# Antibody mutations against Cas2

The target is the CRISPR-associated endoribonuclease Cas2 from Peptostreptococcaceae.

Target sequence: MFVWVIYDIKLNKTRNRVIKQCKKYGLYRVQKSVFFGDIDLKALGSLKVLIRYIIDFKEDSVYVFPMTKKHLDEARFIGLSFDKSLVTGQTESIFF

Starting antibody Fv, numbered sequentially along each chain: VH: QVQLQESGPGLVKPSETLSLTCTVSGYSTTEFNVDNWIRQPFGKGLEWMGYITREGRKNFNPSLKNRVTISRDTSKNQFSLKLSSVTAADTAVYYCARIDIPEFKFYWGQGTTVTVSS VL: DIQMTQSPSSLSASVGDRVTITCRASQDIDYYLNWYQQKPGKAPKLLIYYALFLQSGVPSRFSGSGSGTDYTFTISSLQPEDIATYFCQQNYSPRLTFGGGTKLEIK

Co-folded model of the target and the binder:
């Protein structure tokens, strides 16, 4: 399933831990505070539990938005952006 | 394999402080572990008491009203529970437990019975 | 805190029966629910995590389902060794809470 992970994390140490975990679960960093990618339900569950233990509930926020392939295909990115093919499975034969 | 073992006095007098230590052995991964204390009064359900993370972040059950202290000694691979001002209502089996979040693995100690009595 | 209401509190069934236990959370917990088996004098054993997934080494007759506030634990064909107390636990909040438990006995 495609998901966006968008965060606002106050402490650098906490933020770096969330970043490391998002990358470990195969999400791409598409902006400074934004990750996106294809992830299975079990892996997403693990990532969300880990984030809940890492962040400070009083000061930090993390949003997880699901996206269908149809909505991804319709999405428009303006300016410097990532390549959608990195996450749609079209990238298995194309490396950057 | 990871093993957890509780240790401490089995009998504590009312108004005193209950003190327990959990020793972790067979440790294979430490990246994201959360160490918990959980108790079970005889014939009753489980009550979560609090946790400490590897980095020292703590959270406690608000129903225990600041009577709970959890600490870690990383040099001895141990974490500890203190429960102040105990009463007979604190008589229970006490478990330590570690959550390995990346794998959703939950390791429990065998439990230790603590009786609060004169 | 998130309250977990588990039912029934006790249950008797025969070997081979399908057994169903439910948990209701006081708010949406987004699949952050575990199911445990506890035999007398033993520490709890994790069976199901994230509401749906079987822990490694757990027999396939155990399963979990549900969403939102309502979750179900099922034993498809009860075996003699399944005599235990079963309970749910939410980990949506880092402040963990447990259901009251279901004592399962064989007729």
């Amino acid at each position: 399933m495609f998901v966006w992970v968008i965060y606002d994390i106050k402490l650098n140490k906490t933020r770096n831990r969330v970043i490391k975990q998002c990358k470990k679960y195969g999400l791409y960093r598409v902006q400074k505070s934004v990750f996106f990618g294809d992830i299975d339900l079990k892996a997403l569950g693990s990532l969300k539990v880990l984030i809940r233990y890492i962040i400070d509930f009083k000061e930090d926020s993390v949003y997880v938005f699901p996206m269908t392939k149809k909505h991804l295909d319709e999405a428009r990115f303006i300016g410097l952006s990532f390549d959608k093919s990195l996450v749609t499975g079209q990238t298995e034969s194309i490396f950057f | 394999q990871v093993q957890l073992q509780e240790s401490g006095p089995g009998l504590v007098k009312p108004s005193e402080t209950l003190s327990l230590t959990c020793t972790v052995s067979g440790y294979s991964t430490t990246e994201f572990n959360v160490d918990n204390w959980i108790r079970q009064p005889f014939g009753k359900g489980l009550e979560w008491m609090g946790y400490i993370t590897r980095e020292g972040r703590k959270n406690f059950n608000p129903s225990l009203k600041n009577r709970v202290t959890i600490s870690r000694d990383t040099s001895k691979n141990q974490f500890s529970l203190k429960l102040s001002s105990v009463t007979a209502a604190d008589t229970a089996v006490y478990y330590c437990a570690r959550i390995d979040i990346p794998e959703f693995k939950f390791y429990w100690g065998q439990g230790t019975t603590v009786t609060v009595s004169s | 805190d998130i309250q977990m209401t588990q039912s029934p509190s006790s249950l008797s069934a025969s070997v081979g029966d399908r057994v169903t236990i439910t948990c209701r959370a006081s708010q949406d917990i987004d699949y952050y629910l575990n199911w445990y088996q506890q035999k007398p004098g033993k520490a709890p054993k994790l069976l199901i995590y994230y509401a749906l997934f079987l822990q490694s080494g757990v027999p396939s007759r155990f399963s979990g389902s549900g969403s939102g506030t309502d979750y179900t634990f099922t034993i498809s064909s009860l075996q003699p060794e399944d005599i235990a107390t079963y309970f749910c636990q939410q980990n949506y909040s880092p402040r963990l809470t447990f259901g009251g438990g279901t004592k399962l006995e064989i007729k």

All structures and binding outcomes here are computed predictions, not measurements.

## The light chain and the base of CDR-H3

What follows from aspartate in place of both light Tyr32 (CDR-L1) and light Tyr49 (framework)?

Result: Predicted affinity falls. Light Tyr32 lay against target Lys48, Val49 and Arg52, and light Tyr49 hydrogen-bonded to target Lys42. The new complex cannot be modelled reliably, but complementary charge apparently fails to replace the two rings.

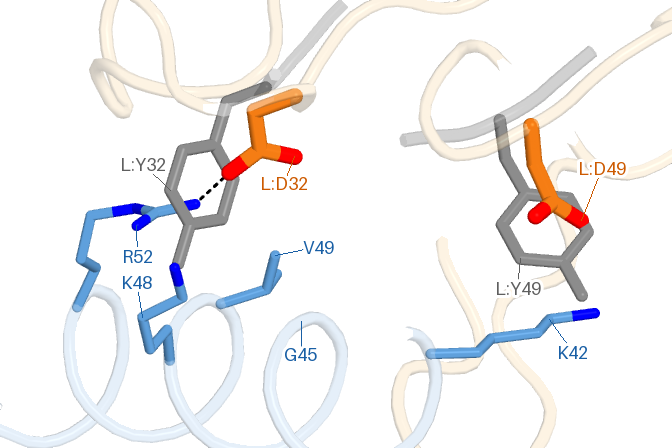
Aspartates (orange) in place of light Tyr32 and Tyr49 (gray), with target Lys42, Lys48, Val49 and Arg52 (blue). Each close-up shows one of several predicted models, with close polar atoms joined by dashes; the text follows the consensus of the predictions, so the two can differ.

What does serine in place of light Asp30 do in CDR-L1?

Result: Predicted affinity holds level. The salt bridge to target Lys48 disappears and serine finds no lasting partner, suggesting that this charge pair is dispensable.

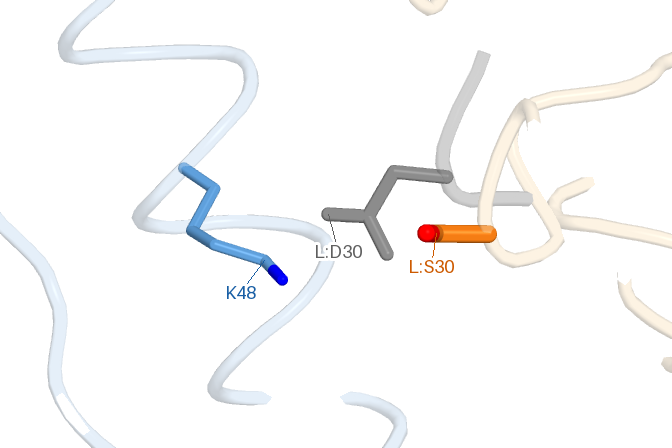
Serine in place of light Asp30, with target Lys48.

How does leucine in place of heavy Ile99 fare in CDR-H3?

Result: The design scores about the same as the start. Leucine rests against target Tyr53, which isoleucine only grazed, without evident benefit.

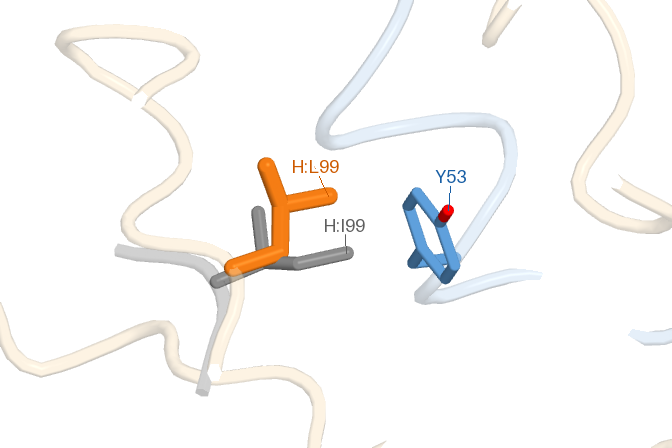
Leucine in place of heavy Ile99, with target Tyr53.

What about glutamate in place of light Asp30, with isoleucine in place of light Tyr92 (CDR-L3)?

Result: Predicted affinity is essentially unchanged. The longer acid shifts its salt bridge from target Lys48 to Arg52. Isoleucine preserves the packing and backbone hydrogen bond with target Arg52, so neither seems to require a ring.

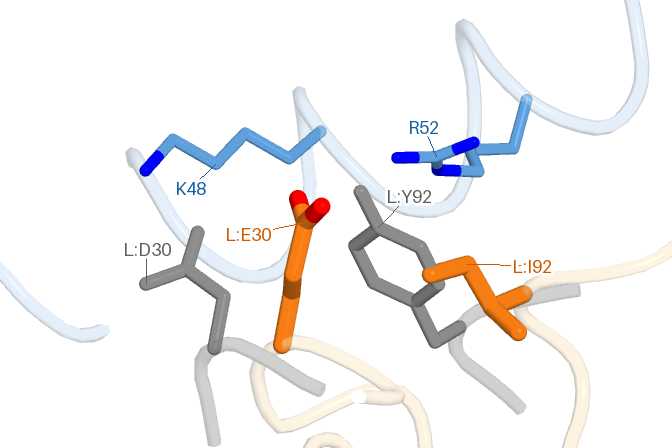
Glutamate in place of light Asp30 and isoleucine in place of light Tyr92, with target Lys48 and Arg52.

What happens with alanine in place of heavy Ile99 and valine in place of light Leu52 (CDR-L2)?

Result: The design is comparable to the start by the score. The old side chains only brushed target Tyr53 and Leu41, respectively, so shortening them sacrifices little direct contact.

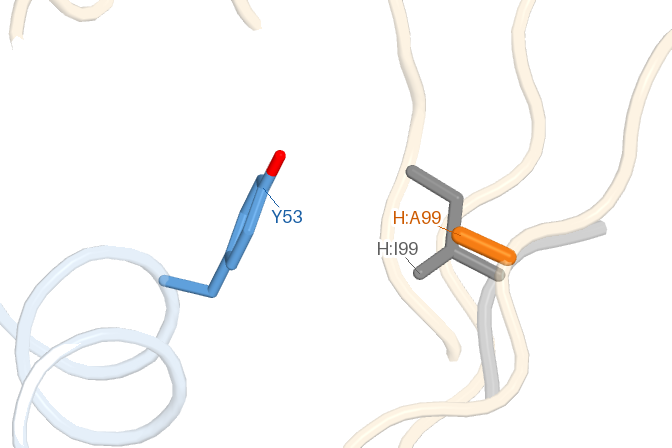
Alanine in place of heavy Ile99, with target Tyr53.

How does arginine in place of light Tyr32 compare?

Result: The mutation is predicted to destabilize the complex, leaving the start as the best design so far. No dependable pose emerges. Target Lys48 and Arg52 might repel arginine, but loss of the ring would also fit the earlier aspartate design.

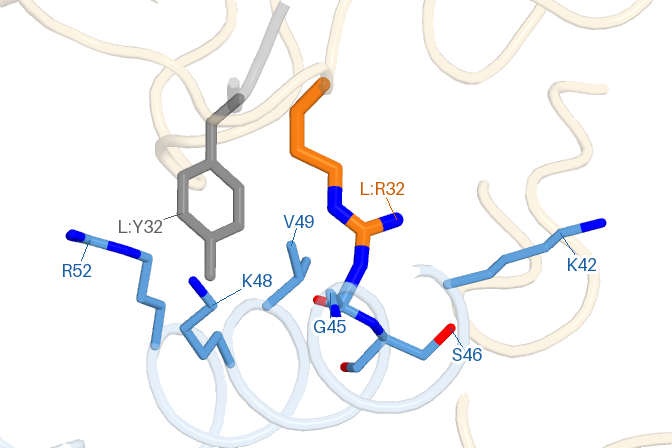
Arginine in place of light Tyr32, with target Gly45, Lys48, Val49 and Arg52.

## The tip of CDR-H3

What comes of arginine in place of heavy Pro102?

Result: Predicted affinity rises sharply, and this becomes the best design so far. Proline hardly reached target Tyr25 and Ser46. Arginine hydrogen-bonds to target Gln21, lies along Lys24 and Leu50, and makes a backbone hydrogen bond to Ser46. Its reach and its backbone NH, which proline lacks, probably outweigh the like charge of target Lys24. Elsewhere, heavy Thr53 and Glu55 settle against target Tyr53, the glutamate adding a hydrogen bond.

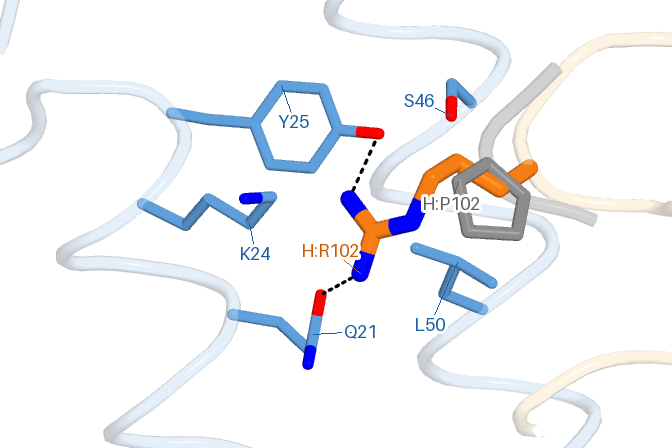
Arginine in place of heavy Pro102, with target Gln21, Lys24, Tyr25, Ser46 and Leu50.

## The light-chain loops

With heavy Arg102 carried forward, what do phenylalanine in place of light Tyr32 and proline in place of light Tyr92 do?

Result: Predicted affinity decreases steeply. Lacking a hydroxyl, phenylalanine loses the hydrogen bond that light Tyr32 now makes to the backbone of target Gly45. Both positions stop packing against target Arg52, although proline keeps the backbone bond. Either mutation could be responsible.

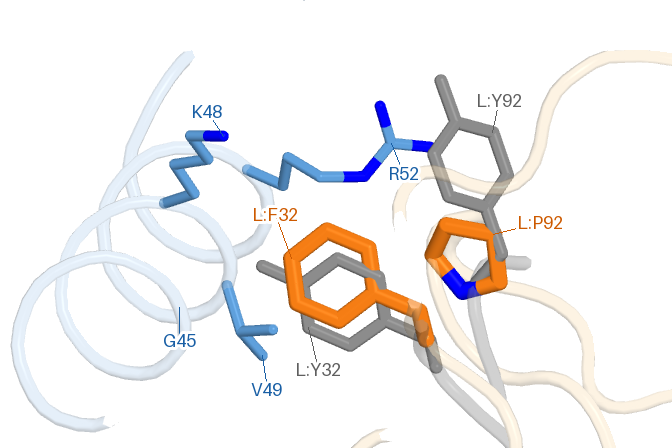
Phenylalanine in place of light Tyr32 and proline in place of light Tyr92, with target Gly45, Lys48, Val49 and Arg52.

What does valine in place of light Leu52 do as the only new mutation?

Result: It scores far below the best design so far. Only a glancing contact with target Leu41 vanishes locally, but heavy Phe32, Thr53 and Glu55 lose interactions with target Tyr53. The same valine was tolerated in an earlier pair, so its effect may depend on the surrounding sequence.

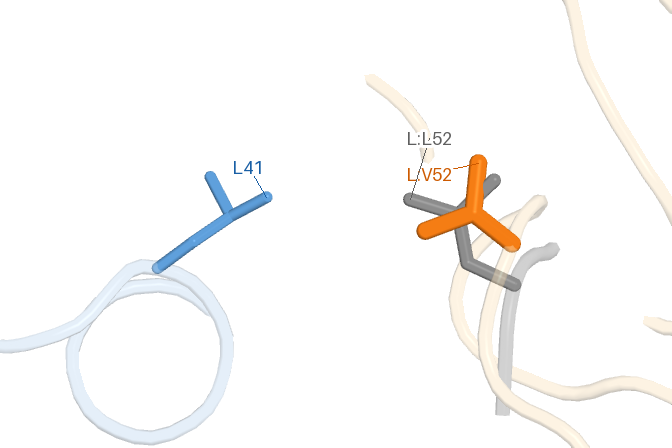
Valine in place of light Leu52, with target Leu41.

And glutamine in place of light Asn91, in CDR-L3?

Result: Predicted affinity falls a long way. The longer amide gives up a faint contact with target Arg52, which hardly explains so much. The same heavy-chain interactions with target Tyr53 disappear, perhaps reflecting a shifted pose.

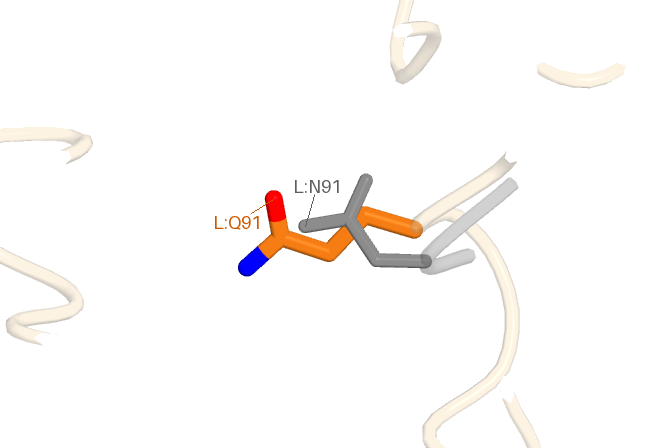
Glutamine in place of light Asn91.

## The heavy-chain loops

What follows from asparagine in place of heavy Phe32 (CDR-H1) and methionine in place of heavy Arg54 (CDR-H2)?

Result: The pair is predicted to destabilize the complex severely. Phenylalanine covered target Gln21, Leu50, Tyr53 and Ile54, whereas the small, polar asparagine merely skims the first two. Methionine loses arginine's marginal contact with target Tyr53. Lost hydrophobic packing is a plausible cause, though neither mutation is tested alone.

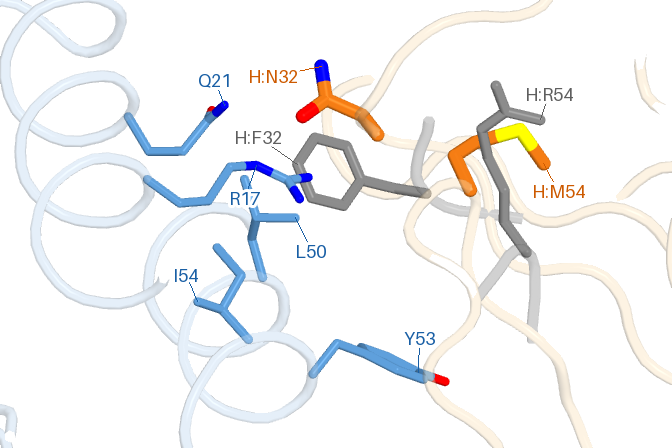
Asparagine in place of heavy Phe32 and methionine in place of heavy Arg54, with target Arg17, Gln21, Leu50, Tyr53 and Ile54.

How does arginine in place of heavy Glu31 fare in CDR-H1?

Result: The design is far inferior by the score. Glutamate only grazed target Tyr53, and arginine has no stable partner. The reversed charge may sit poorly near target Arg17, Lys20 and Lys24. Heavy Thr53 and Glu55 also let go of target Tyr53.

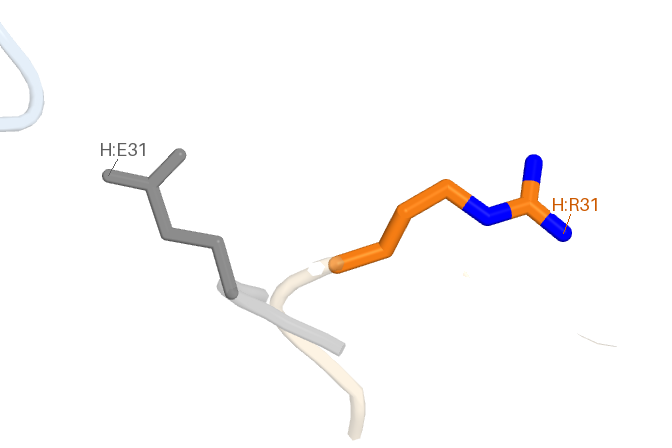
Arginine in place of heavy Glu31, with the old binder laid onto the new pose.

What about valine in place of heavy Thr53 (CDR-H2), with threonine in place of light Leu52?

Result: Predicted affinity decreases greatly. Valine, with a methyl where threonine had a hydroxyl, scarcely reaches target Tyr53, and light Thr52 loses touch with target Leu41. Replacing light Leu52 alone was already costly, so the heavy mutation need not be the cause.

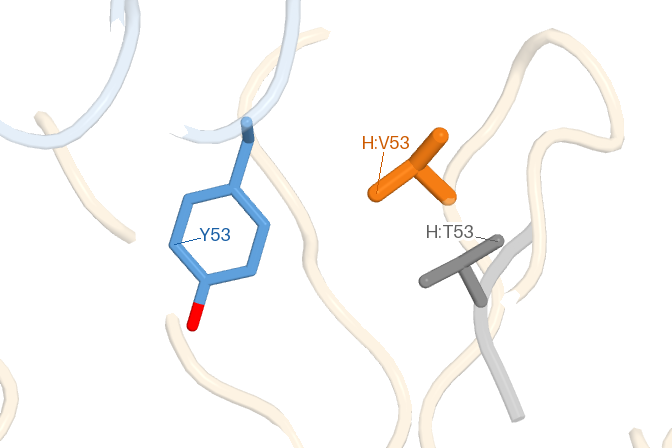
Valine in place of heavy Thr53, with target Tyr53.

What happens with aspartate in place of heavy Thr53 and leucine in place of heavy Ile101 (CDR-H3)?

Result: Predicted affinity increases, and both mutations join heavy Arg102 in the best design so far. Aspartate stays against target Tyr53, while leucine holds target Val49 and Tyr53 but releases Leu50. Heavy Arg54 gains a backbone hydrogen bond to target Tyr53, which may help. Heavy Glu55 loses its hydrogen bond there, so that bond seems inessential. Neither mutation can be credited separately.

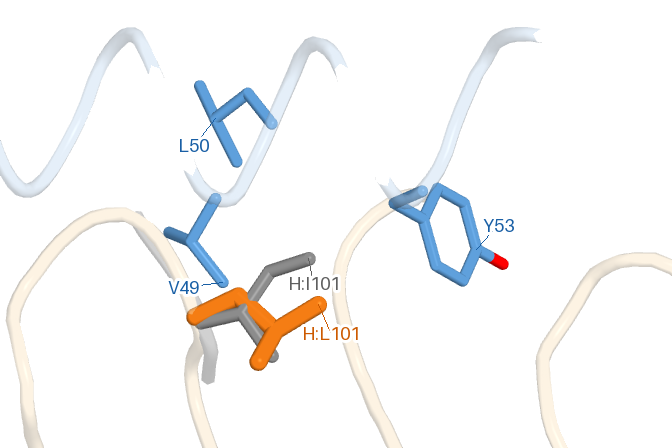
Leucine in place of heavy Ile101, with target Val49, Leu50 and Tyr53.

What does serine in place of heavy Thr29 do in CDR-H1?

Result: Predicted affinity stays about where it was. Neither residue consistently touches the target, so the missing methyl probably matters little.

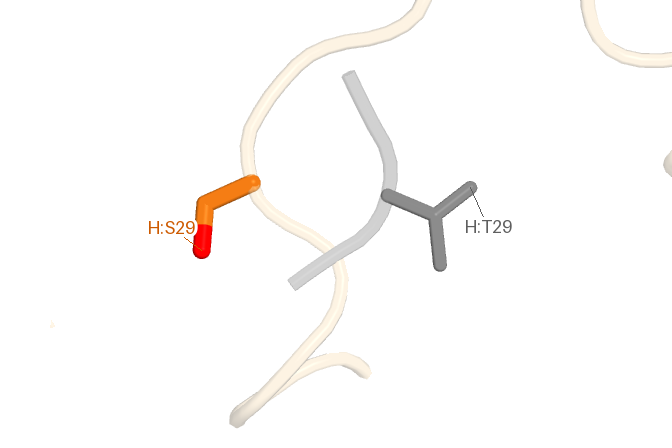
Serine in place of heavy Thr29.

How do aspartate in place of heavy Arg54 and leucine in place of heavy Phe104 (CDR-H3) compare?

Result: The design scores roughly level with the best design so far and is not kept. The hydrogen bond to target Tyr53 survives the charge reversal, as it uses the binder's backbone. Leucine still covers target Gly45 and Ser46, though no longer Lys42.

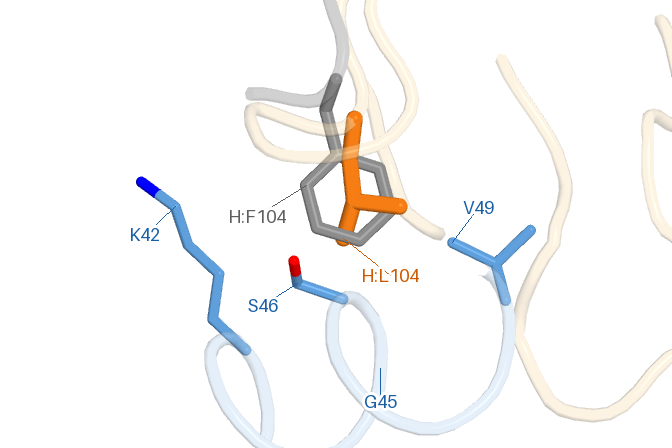
Leucine in place of heavy Phe104, with target Lys42, Gly45, Ser46 and Val49.

What comes of tryptophan in place of heavy Leu101?

Result: Predicted affinity falls sharply. Tryptophan still meets target Val49 and Tyr53 and adds a backbone hydrogen bond to target Ser46. However, heavy Glu31, Arg54 and Glu55 lose interactions with target Tyr53, suggesting that the bulky ring disturbs the fit of neighbouring loops.

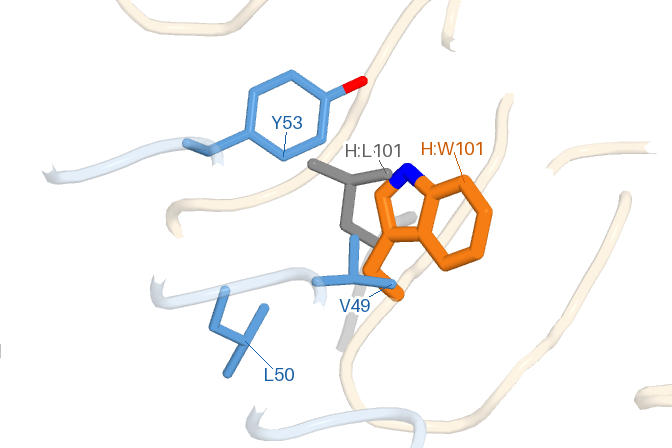
Tryptophan in place of heavy Leu101, with target Val49, Leu50 and Tyr53.

## The whole interface

The best design overall carries aspartate in place of heavy Thr53, leucine in place of heavy Ile101 and arginine in place of heavy Pro102. It scores far above the start, and its interface is modelled with confidence.

Final sequence: VH: QVQLQESGPGLVKPSETLSLTCTVSGYSTTEFNVDNWIRQPFGKGLEWMGYIDREGRKNFNPSLKNRVTISRDTSKNQFSLKLSSVTAADTAVYYCARIDLREFKFYWGQGTTVTVSS VL: DIQMTQSPSSLSASVGDRVTITCRASQDIDYYLNWYQQKPGKAPKLLIYYALFLQSGVPSRFSGSGSGTDYTFTISSLQPEDIATYFCQQNYSPRLTFGGGTKLEIK

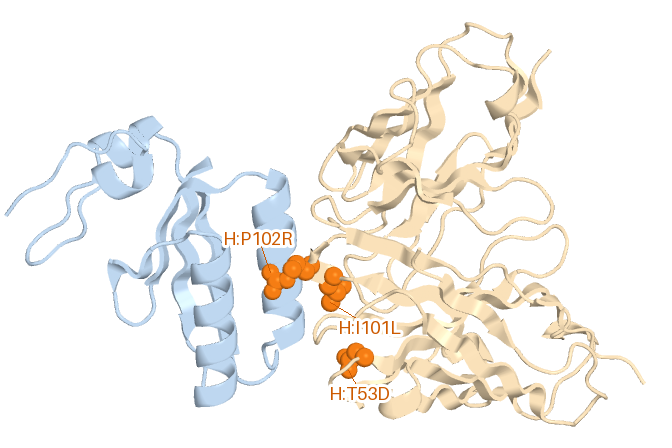
The final complex, with the target pale blue, the binder pale orange and the mutated side chains as orange spheres.

The predictions favor arginine at heavy 102, whose long side chain ends up hydrogen-bonded to target Gln21 and Tyr25. Around the helical patch of target Val49, Leu50, Tyr53 and Ile54, they favor an aromatic ring at heavy 32 and a medium aliphatic residue at heavy 101, best as leucine paired with heavy Asp53. Acids at heavy 31 and 55 complement target Arg17. On the light chain, they favor keeping Tyr32 for packing and hydrogen bonds along target Gly45, Val49 and Arg52, and Tyr49 against target Lys42.

Light 30 and heavy 29 and 99 appear tolerant, as do light 92 with isoleucine and heavy 104 with leucine. The predictions disfavor charge at light 32, arginine at heavy 31 and tryptophan at heavy 101. With heavy Arg102 present, they also favor leaving light Leu52 and Asn91 alone, although both make little contact with the target.